# Fitting a minibinder to Maestro heat-like repeat-containing protein family member 1

A lysine stands in a loop beside a run of hydrophobic helical surface, offering both a positive charge and a long carbon stem. It belongs to our target, Maestro heat-like repeat-containing protein family member 1 from Spirurina, of which this sequence may be a single domain. Every structure here is computed, and every verdict on binding is inferred from those models, with nothing measured.

Target: MLQTLSKLIESVYSIKPRQAEAAGLPVLWELLKTPPRSSSDPEVRDAIRHFAVTMARCLSNKTLLELSTFRISPSQKKTLQELIS

Starting binder, 80 residues: SVLELLEELREILERFIEEGDSKETALRKVREKIEEYRRRVSRADLFIIKMSLRLIIEFGETSPPEEARALFEKLMRSAA

Backbone model:
Amino acid sequence: MLQTLSKLIESVYSIKPRQAEAAGLPVLWELLKTPPRSSSDPEVRDAIRHFAVTMARCLSNKTLLELSTFRISPSQKKTLQELIS
Amino acid sequence: SVLELLEELREILERFIEEGDSKETALRKVREKIEEYRRRVSRADLFIIKMSLRLIIEFGETSPPEEARALFEKLMRSAA
Repeated sequence: MLQTLSKLIESVYSIKPRQAEAAGLPVLWELLKTPPRSSSDPEVRDAIRHFAVTMARCLSNKTLLELSTFRISPSQKKTLQELIS
Repeated sequence: SVLELLEELREILERFIEEGDSKETALRKVREKIEEYRRRVSRADLFIIKMSLRLIIEFGETSPPEEARALFEKLMRSAA
């Protein structure tokens, strides 16, 4: 499911960027706040990284990290930085 | 099951793109249908499906119906 949401965002972002952000950011925040129990599975880990990178490509790394402020904890923000680096 | 939910969501999408349901009506129907599956589908999957449908409906508001259907079919294939 997450890989498909990534593809949907990539497809829609150039046309409806605000709607793509509104769909993707809450999912990203939730994944960082409440990692799935299977997040150590390589496929799940790769899907989470790909999704984070997709959001970063759409927004820029700088903007994504700025938007994360007060949405996630400093520890979770560090995780996000590592995913998109 | 996720496939059962997605089949019901397909009907909501079709009423939106073919039968004139407003965006607000379609989004409300999606939210209500998601709630029916709270005990049958994982919270993570329900959230991702909800956001995917919102995006498809927002896209379909101003885009050809066949393109909106194509996006929805990507979602269906990921559940198969």

The binder meets the target through its helices 3 and 4. Each mutant is built on, and compared with, the best design so far, called the template. Target residues are labelled as such; all others are the binder's.

## The rim around target Lys16 and the helix 4 flank

Checked in silico, D21E, E58N and S78A together look like a downgrade. Asn58 trades Glu58's backbone hydrogen bond to target Lys16 for one to target Gln19, and Glu61 loses its salt bridge to that lysine. Ala78 has no hydroxyl to bond with target Thr4. These polar losses are likelier causes than loop position 21, which makes no steady contact.

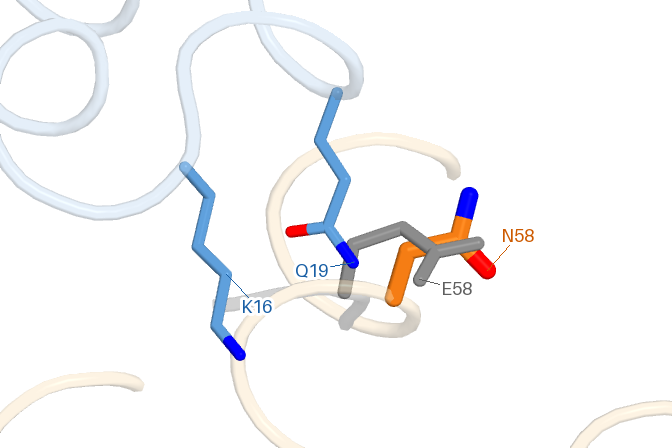
E58N beside target Lys16 and Gln19, with the old side chain gray, the new one orange and target residues blue. The close-ups each come from a single predicted structure, whose polar contacts are dashed; only those that persist from model to model count as bonds in the text.

Once L71A, K74R and L75M are in the sequence, predicted affinity is lower. In helix 4, Met75 keeps Leu75's contacts with target Met1 and Thr4, but Ala71 hardly reaches target Leu8, which Leu71 covers. Arg74 also brings positive charge near target Lys7. Lost packing and repulsion may both contribute.

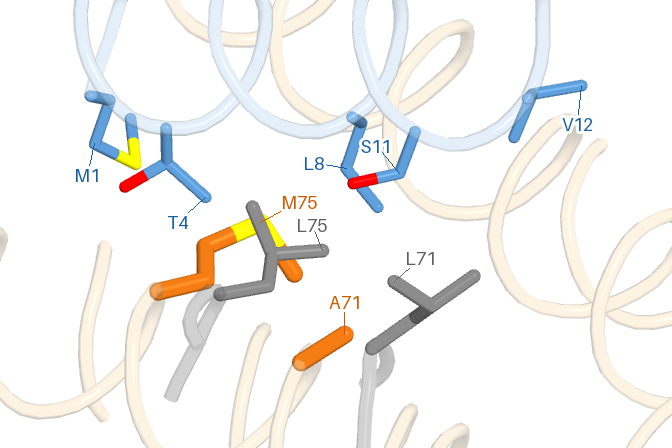
L75M and L71A with target Met1, Thr4, Leu8, Ser11 and Val12.

Swapping in V2S, R54M and M76V is predicted to leave binding about the same. None of these positions touches the target steadily, before or after, and the template stays.

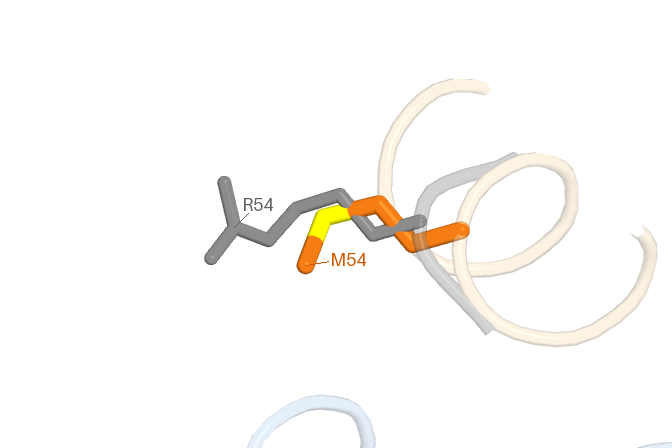
R54M, with no target residue close enough to draw.

In silico, V30I with E58Q looks like a step down. Position 30, in helix 2, is off the interface. Gln58 still rests against target Gln19, but its backbone hydrogen bond to target Lys16 goes, as does Glu61's salt bridge. Removing an acid may loosen the arrangement around the lysine.

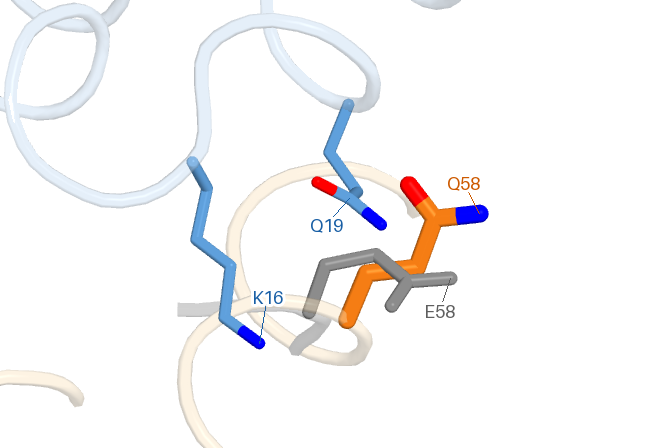
E58Q beside target Lys16 and Gln19.

With T62V and K74Q in place, predicted affinity is higher. Valine resembles threonine in shape but is wholly nonpolar, which may suit the stem of target Lys16 that both touch. Gln74 only grazes target Thr4 and Lys7, but removes a positive charge near the latter. Arg54 also gains contact with target Ala22. Neither substitution is tested alone, and both enter the new template.

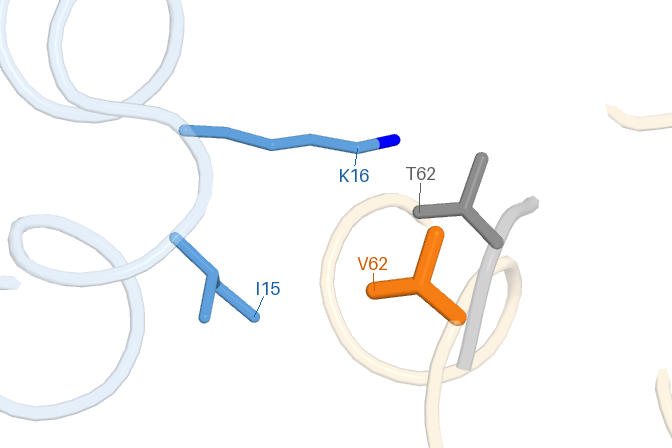
T62V beside target Ile15 and Lys16.

Bringing in D45N, R54K and E61M is expected to make a much weaker binder. Met61 cannot form Glu61's salt bridge to target Lys16, and Glu58 loses its backbone hydrogen bond there too. Lys54 lets go of target Ala22, while Asn45 only brushes target Met1. The lost charge pair is a plausible cause, though not isolated.

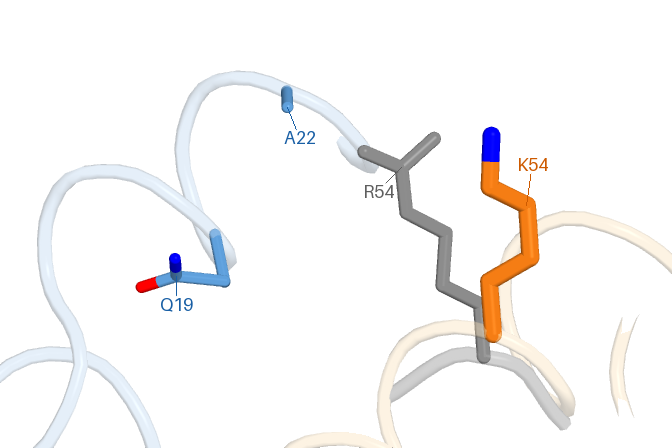
R54K near target Gln19 and Ala22.

Modelled together, S52Q, F59Y and E61A look like a large downgrade. Gln52 adds a hydrogen bond to the backbone of target Met1 and lies against target Leu5 and Leu8. Tyr59 keeps phenylalanine's contacts with target Val12 and Ile15. Ala61, however, gives up the salt bridge to target Lys16, again suggesting that this lysine favors an acidic partner.

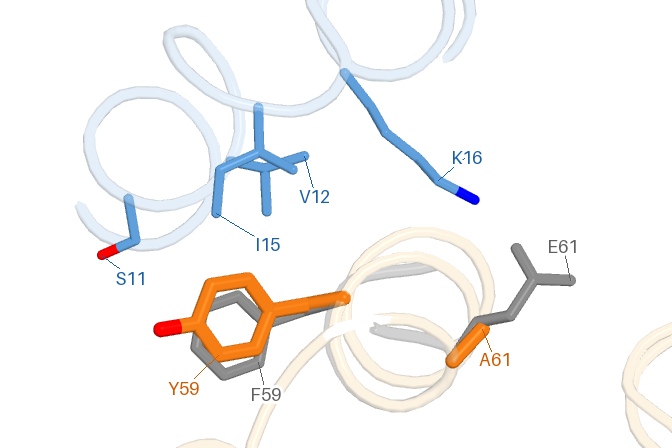
F59Y and E61A with target Ser11, Val12, Ile15 and Lys16.

## The hydrophobic face under helices 3 and 4

Once M51H, R54M and E58G are present, computed affinity is far lower. His51 keeps Met51's contacts with target Ala23 and Val27 and adds Pro26, but puts a polar ring on a nonpolar patch. Met54 loses target Ala22. Gly58 surrenders the salt bridge and hydrogen bond that Glu58 makes to target Lys16 in this template, and glycine also tends to destabilize helices.

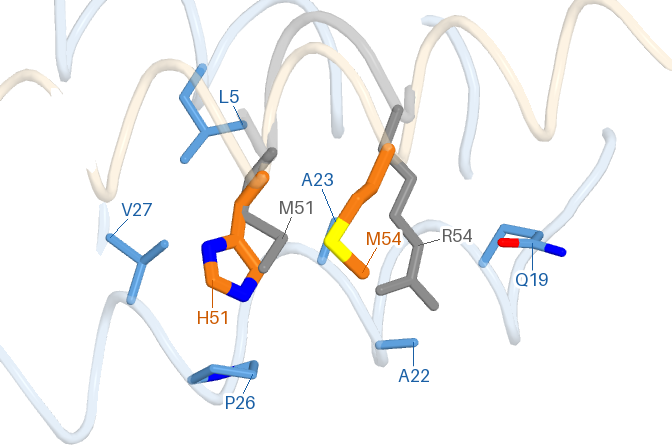
M51H and R54M with target Leu5, Gln19, Ala22, Ala23, Pro26 and Val27.

Swapping in E58S, L71Q and L75N leaves a far weaker predicted binder. The model cannot place it reliably, so there are no new contacts to read. Presumably it suffers from losing both an acid at target Lys16 and the leucines covering target Met1, Thr4 and Leu8.

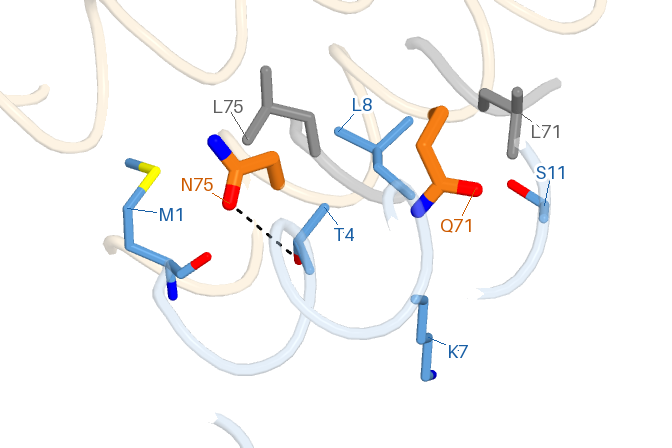
L75N and L71Q with target Met1, Thr4, Lys7, Leu8 and Ser11.

Checked computationally, M51S, S52L and E58D look much worse. Ser51 hydrogen-bonds to the backbone of target Ala23 but no longer reaches target Val27. Leu52 gains packing against target Thr4 and Leu5, while Leu55 loses target Ile9. Asp58 keeps the charge but loses the salt bridge to target Lys16, perhaps because it is shorter.

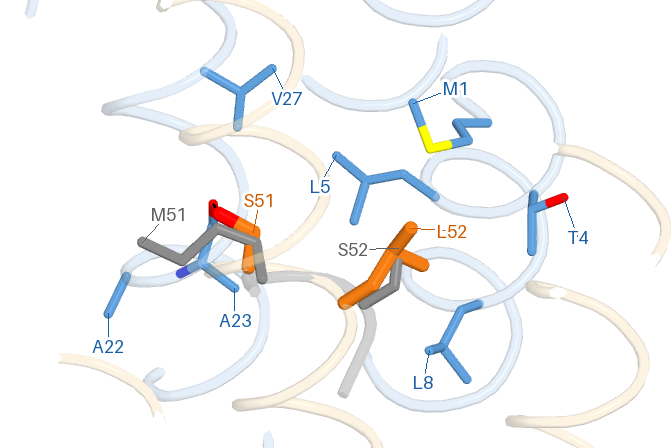
M51S and S52L with target Met1, Thr4, Leu5, Leu8, Ala22, Ala23 and Val27.

With I48T, R54M and E58N in the sequence, predicted affinity falls sharply. The smaller, polar Thr48 keeps target Met1 but loses Leu5. The binder shifts, bringing Met54 to target Val27 and Asn58 from target Lys16 to the backbone of Ala23. Arg43 gains a salt bridge with target Asp41, apparently too little to compensate.

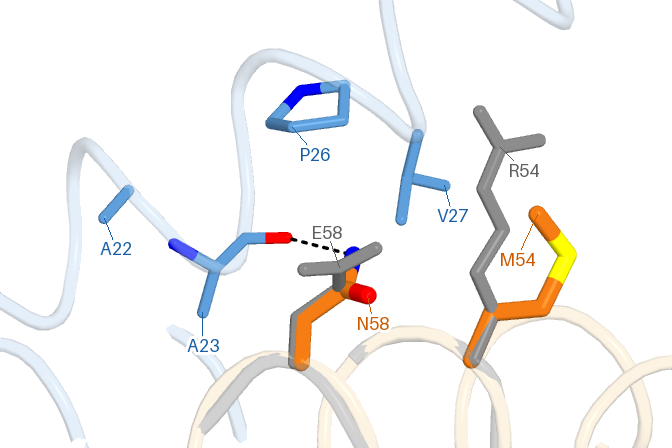
E58N and R54M with target Ala22, Ala23, Pro26 and Val27, the old binder laid onto the new pose.

Introducing I56G and E58N is predicted to weaken binding greatly. No trustworthy placement emerges. Glycine removes the side chain that meets target Leu8 and may unsettle helix 3, while asparagine removes a charge that pairs with target Lys16.

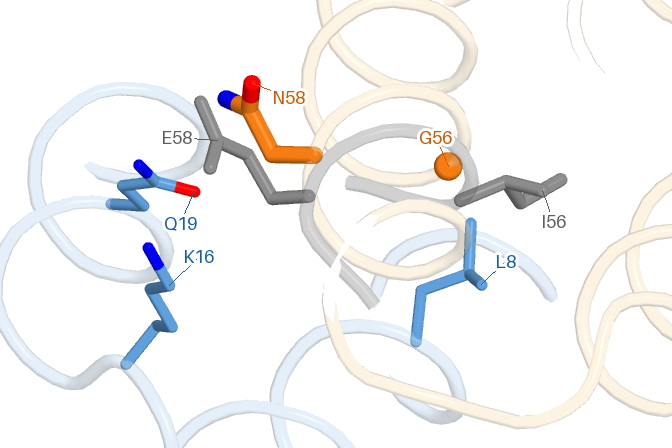
E58N and I56G with target Leu8, Lys16 and Gln19.

## Helix 3 from end to end, and its neighbors in helix 4

In silico, D45N, F59L and E67D look like an upgrade. The binder shifts, and Asp67 in helix 4 forms a salt bridge with target Lys16, where Glu67 has no steady contact. Leu59 keeps target Val12 and trades Ile15 for Gln19 and Ala23, while Asn45 stays on target Met1. Phe47 moves from target Pro26 and Val27 to Leu31 and Val44. The gain may come from pairing the lysine while seating nonpolar side chains differently. All three substitutions join the template, with no way to divide the credit.

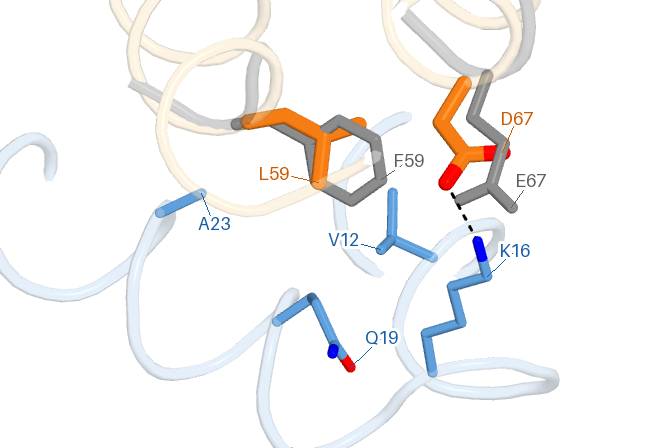
F59L and E67D with target Val12, Lys16, Gln19 and Ala23, the old binder laid onto the new pose.

Once S52V, E58R and A79G are added, expected affinity is much lower. Val52 gains packing against target Leu5 and Leu8, yet Met51 loses target Leu5 and Glu30, and Leu55 loses target Ile9. Arg58 reaches target Gln19 instead of Ala23 and Pro26, and position 79 remains marginal. Added bulk at 52 or 58 may lift the central residues away.

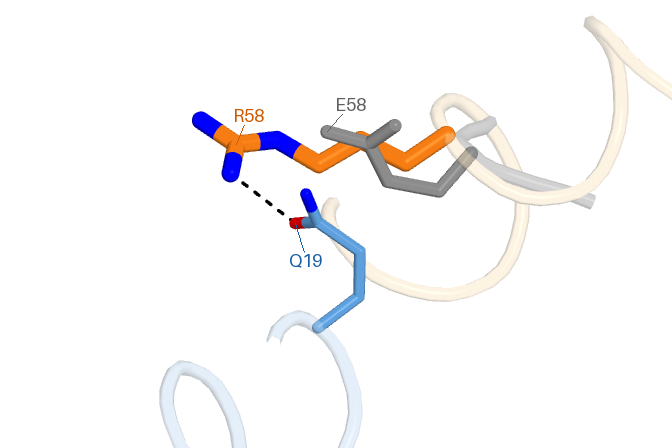
E58R beside target Gln19, the old binder laid onto the new pose.

Swapping in L55F and D67N gives a far weaker binder in the prediction. Phe55 reaches target Val12 and Gly24 but loses Val27, and Met51 loses target Leu5 and Glu30, suggesting that the ring crowds the interface. Asn67, similar in size to aspartate but neutral, loses the salt bridge to target Lys16. Either change could account for the drop.

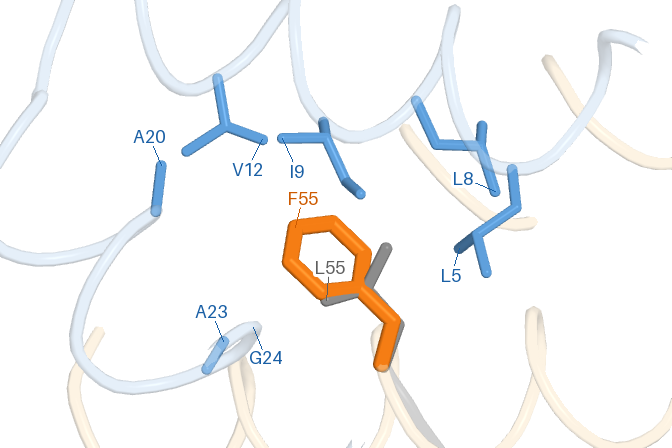
L55F among target Leu5, Leu8, Ile9, Val12, Ala20, Ala23 and Gly24.

Checked in the model, R54A with L75Y looks like a major step down. Ala54 loses Arg54's contact with target Val27. Tyr75 presses against target Met1 and Thr4, whereas Leu75 only skims the surface here. The binder shifts and Phe47 leaves target Leu31 and Val44, so the local gain may cost a better overall fit.

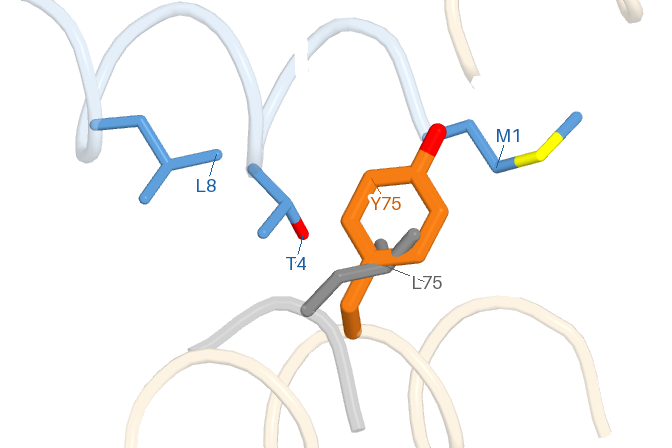
L75Y with target Met1, Thr4 and Leu8.

With K50E and E58N in place, predicted affinity is essentially unchanged, and the template stays. Position 50 makes no steady contact. Asn58 loses target Pro26 but hydrogen-bonds to the backbone of target Ala23. Earlier mutants carrying E58N fare poorly; here Asp67 serves target Lys16, which may make the charge at 58 dispensable.

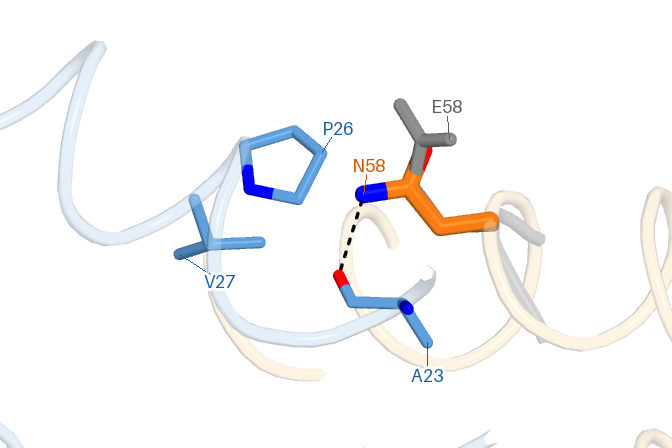
E58N with target Ala23, Pro26 and Val27.

Substituting T25E and R54K is predicted to weaken binding. Position 25 lies off the interface in helix 2, while Lys54 loses target Val27. The binder shifts, and Phe47 returns from target Leu31 and Val44 to Pro26 and Val27. Arg54 may help hold this template's pose, although it is replaceable in the starting design, where it makes no contact.

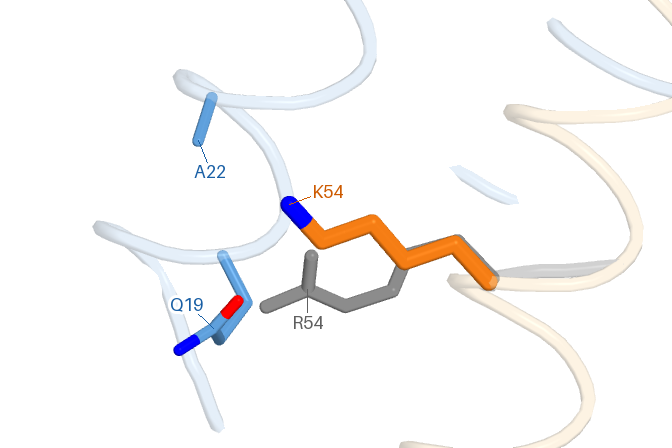
R54K near target Gln19 and Ala22, the old binder laid onto the new pose.

In silico, I48M, L55I and A79T look like a severe downgrade. Met48 keeps target Met1 and trades Ala47 for Leu2, and Thr79 gains contact with target Met1. Ile55 keeps target Val27 and finds Phe51, but abandons Leu5, Leu8, Ile9 and Ala23. Isoleucine branches closer to the backbone than leucine, and that shape probably fits this hydrophobic patch less well.

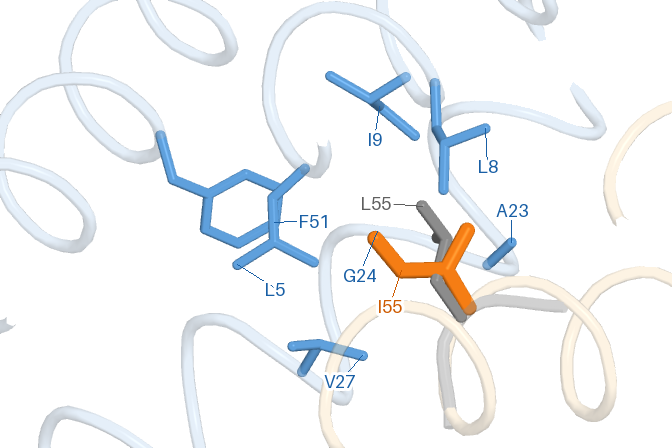
L55I among target Leu5, Leu8, Ile9, Ala23, Gly24, Val27 and Phe51.

## What this target wants from a binder

The best design carries D45N, F59L, T62V, E67D and K74Q. It is predicted to bind far better than the starting design, with a confidently modelled interface.

Final binder: SVLELLEELREILERFIEEGDSKETALRKVREKIEEYRRRVSRANLFIIKMSLRLIIELGEVSPPEDARALFEQLMRSAA

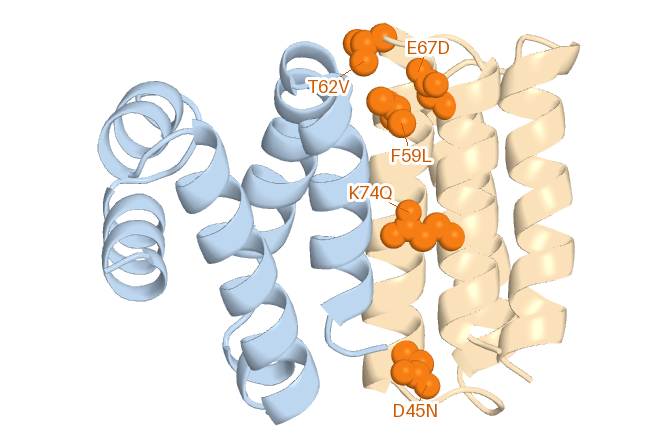
The whole final complex, with the target pale blue, the binder pale orange and side chains that differ from the start as orange spheres.

The predictions favor a hydrophobic stripe along helix 3. Leu55 sits at its center, against target Leu5, Leu8, Ile9, Ala23 and Val27. Met51 and Phe47 extend it toward target Leu31 and Val44, Ile48 and Ile49 cover target Met1, and Leu59 and Leu71 meet target Val12.

At the rim, they favor an acid that reaches target Lys16, here Asp67, and a neutral polar residue near target Lys7, here Gln74, which hydrogen-bonds to that residue's backbone and to target Ser11. Arg54 lies against target Val27, and nonpolar Val62 against target Gln19 and Ala22.

The models argue against small or polar replacements in the hydrophobic stripe, phenylalanine or isoleucine at 55, added bulk at 52, glycine within helix 3, and leaving target Lys16 without an acidic partner. Because these substitutions all come in groups, each warning is an inference.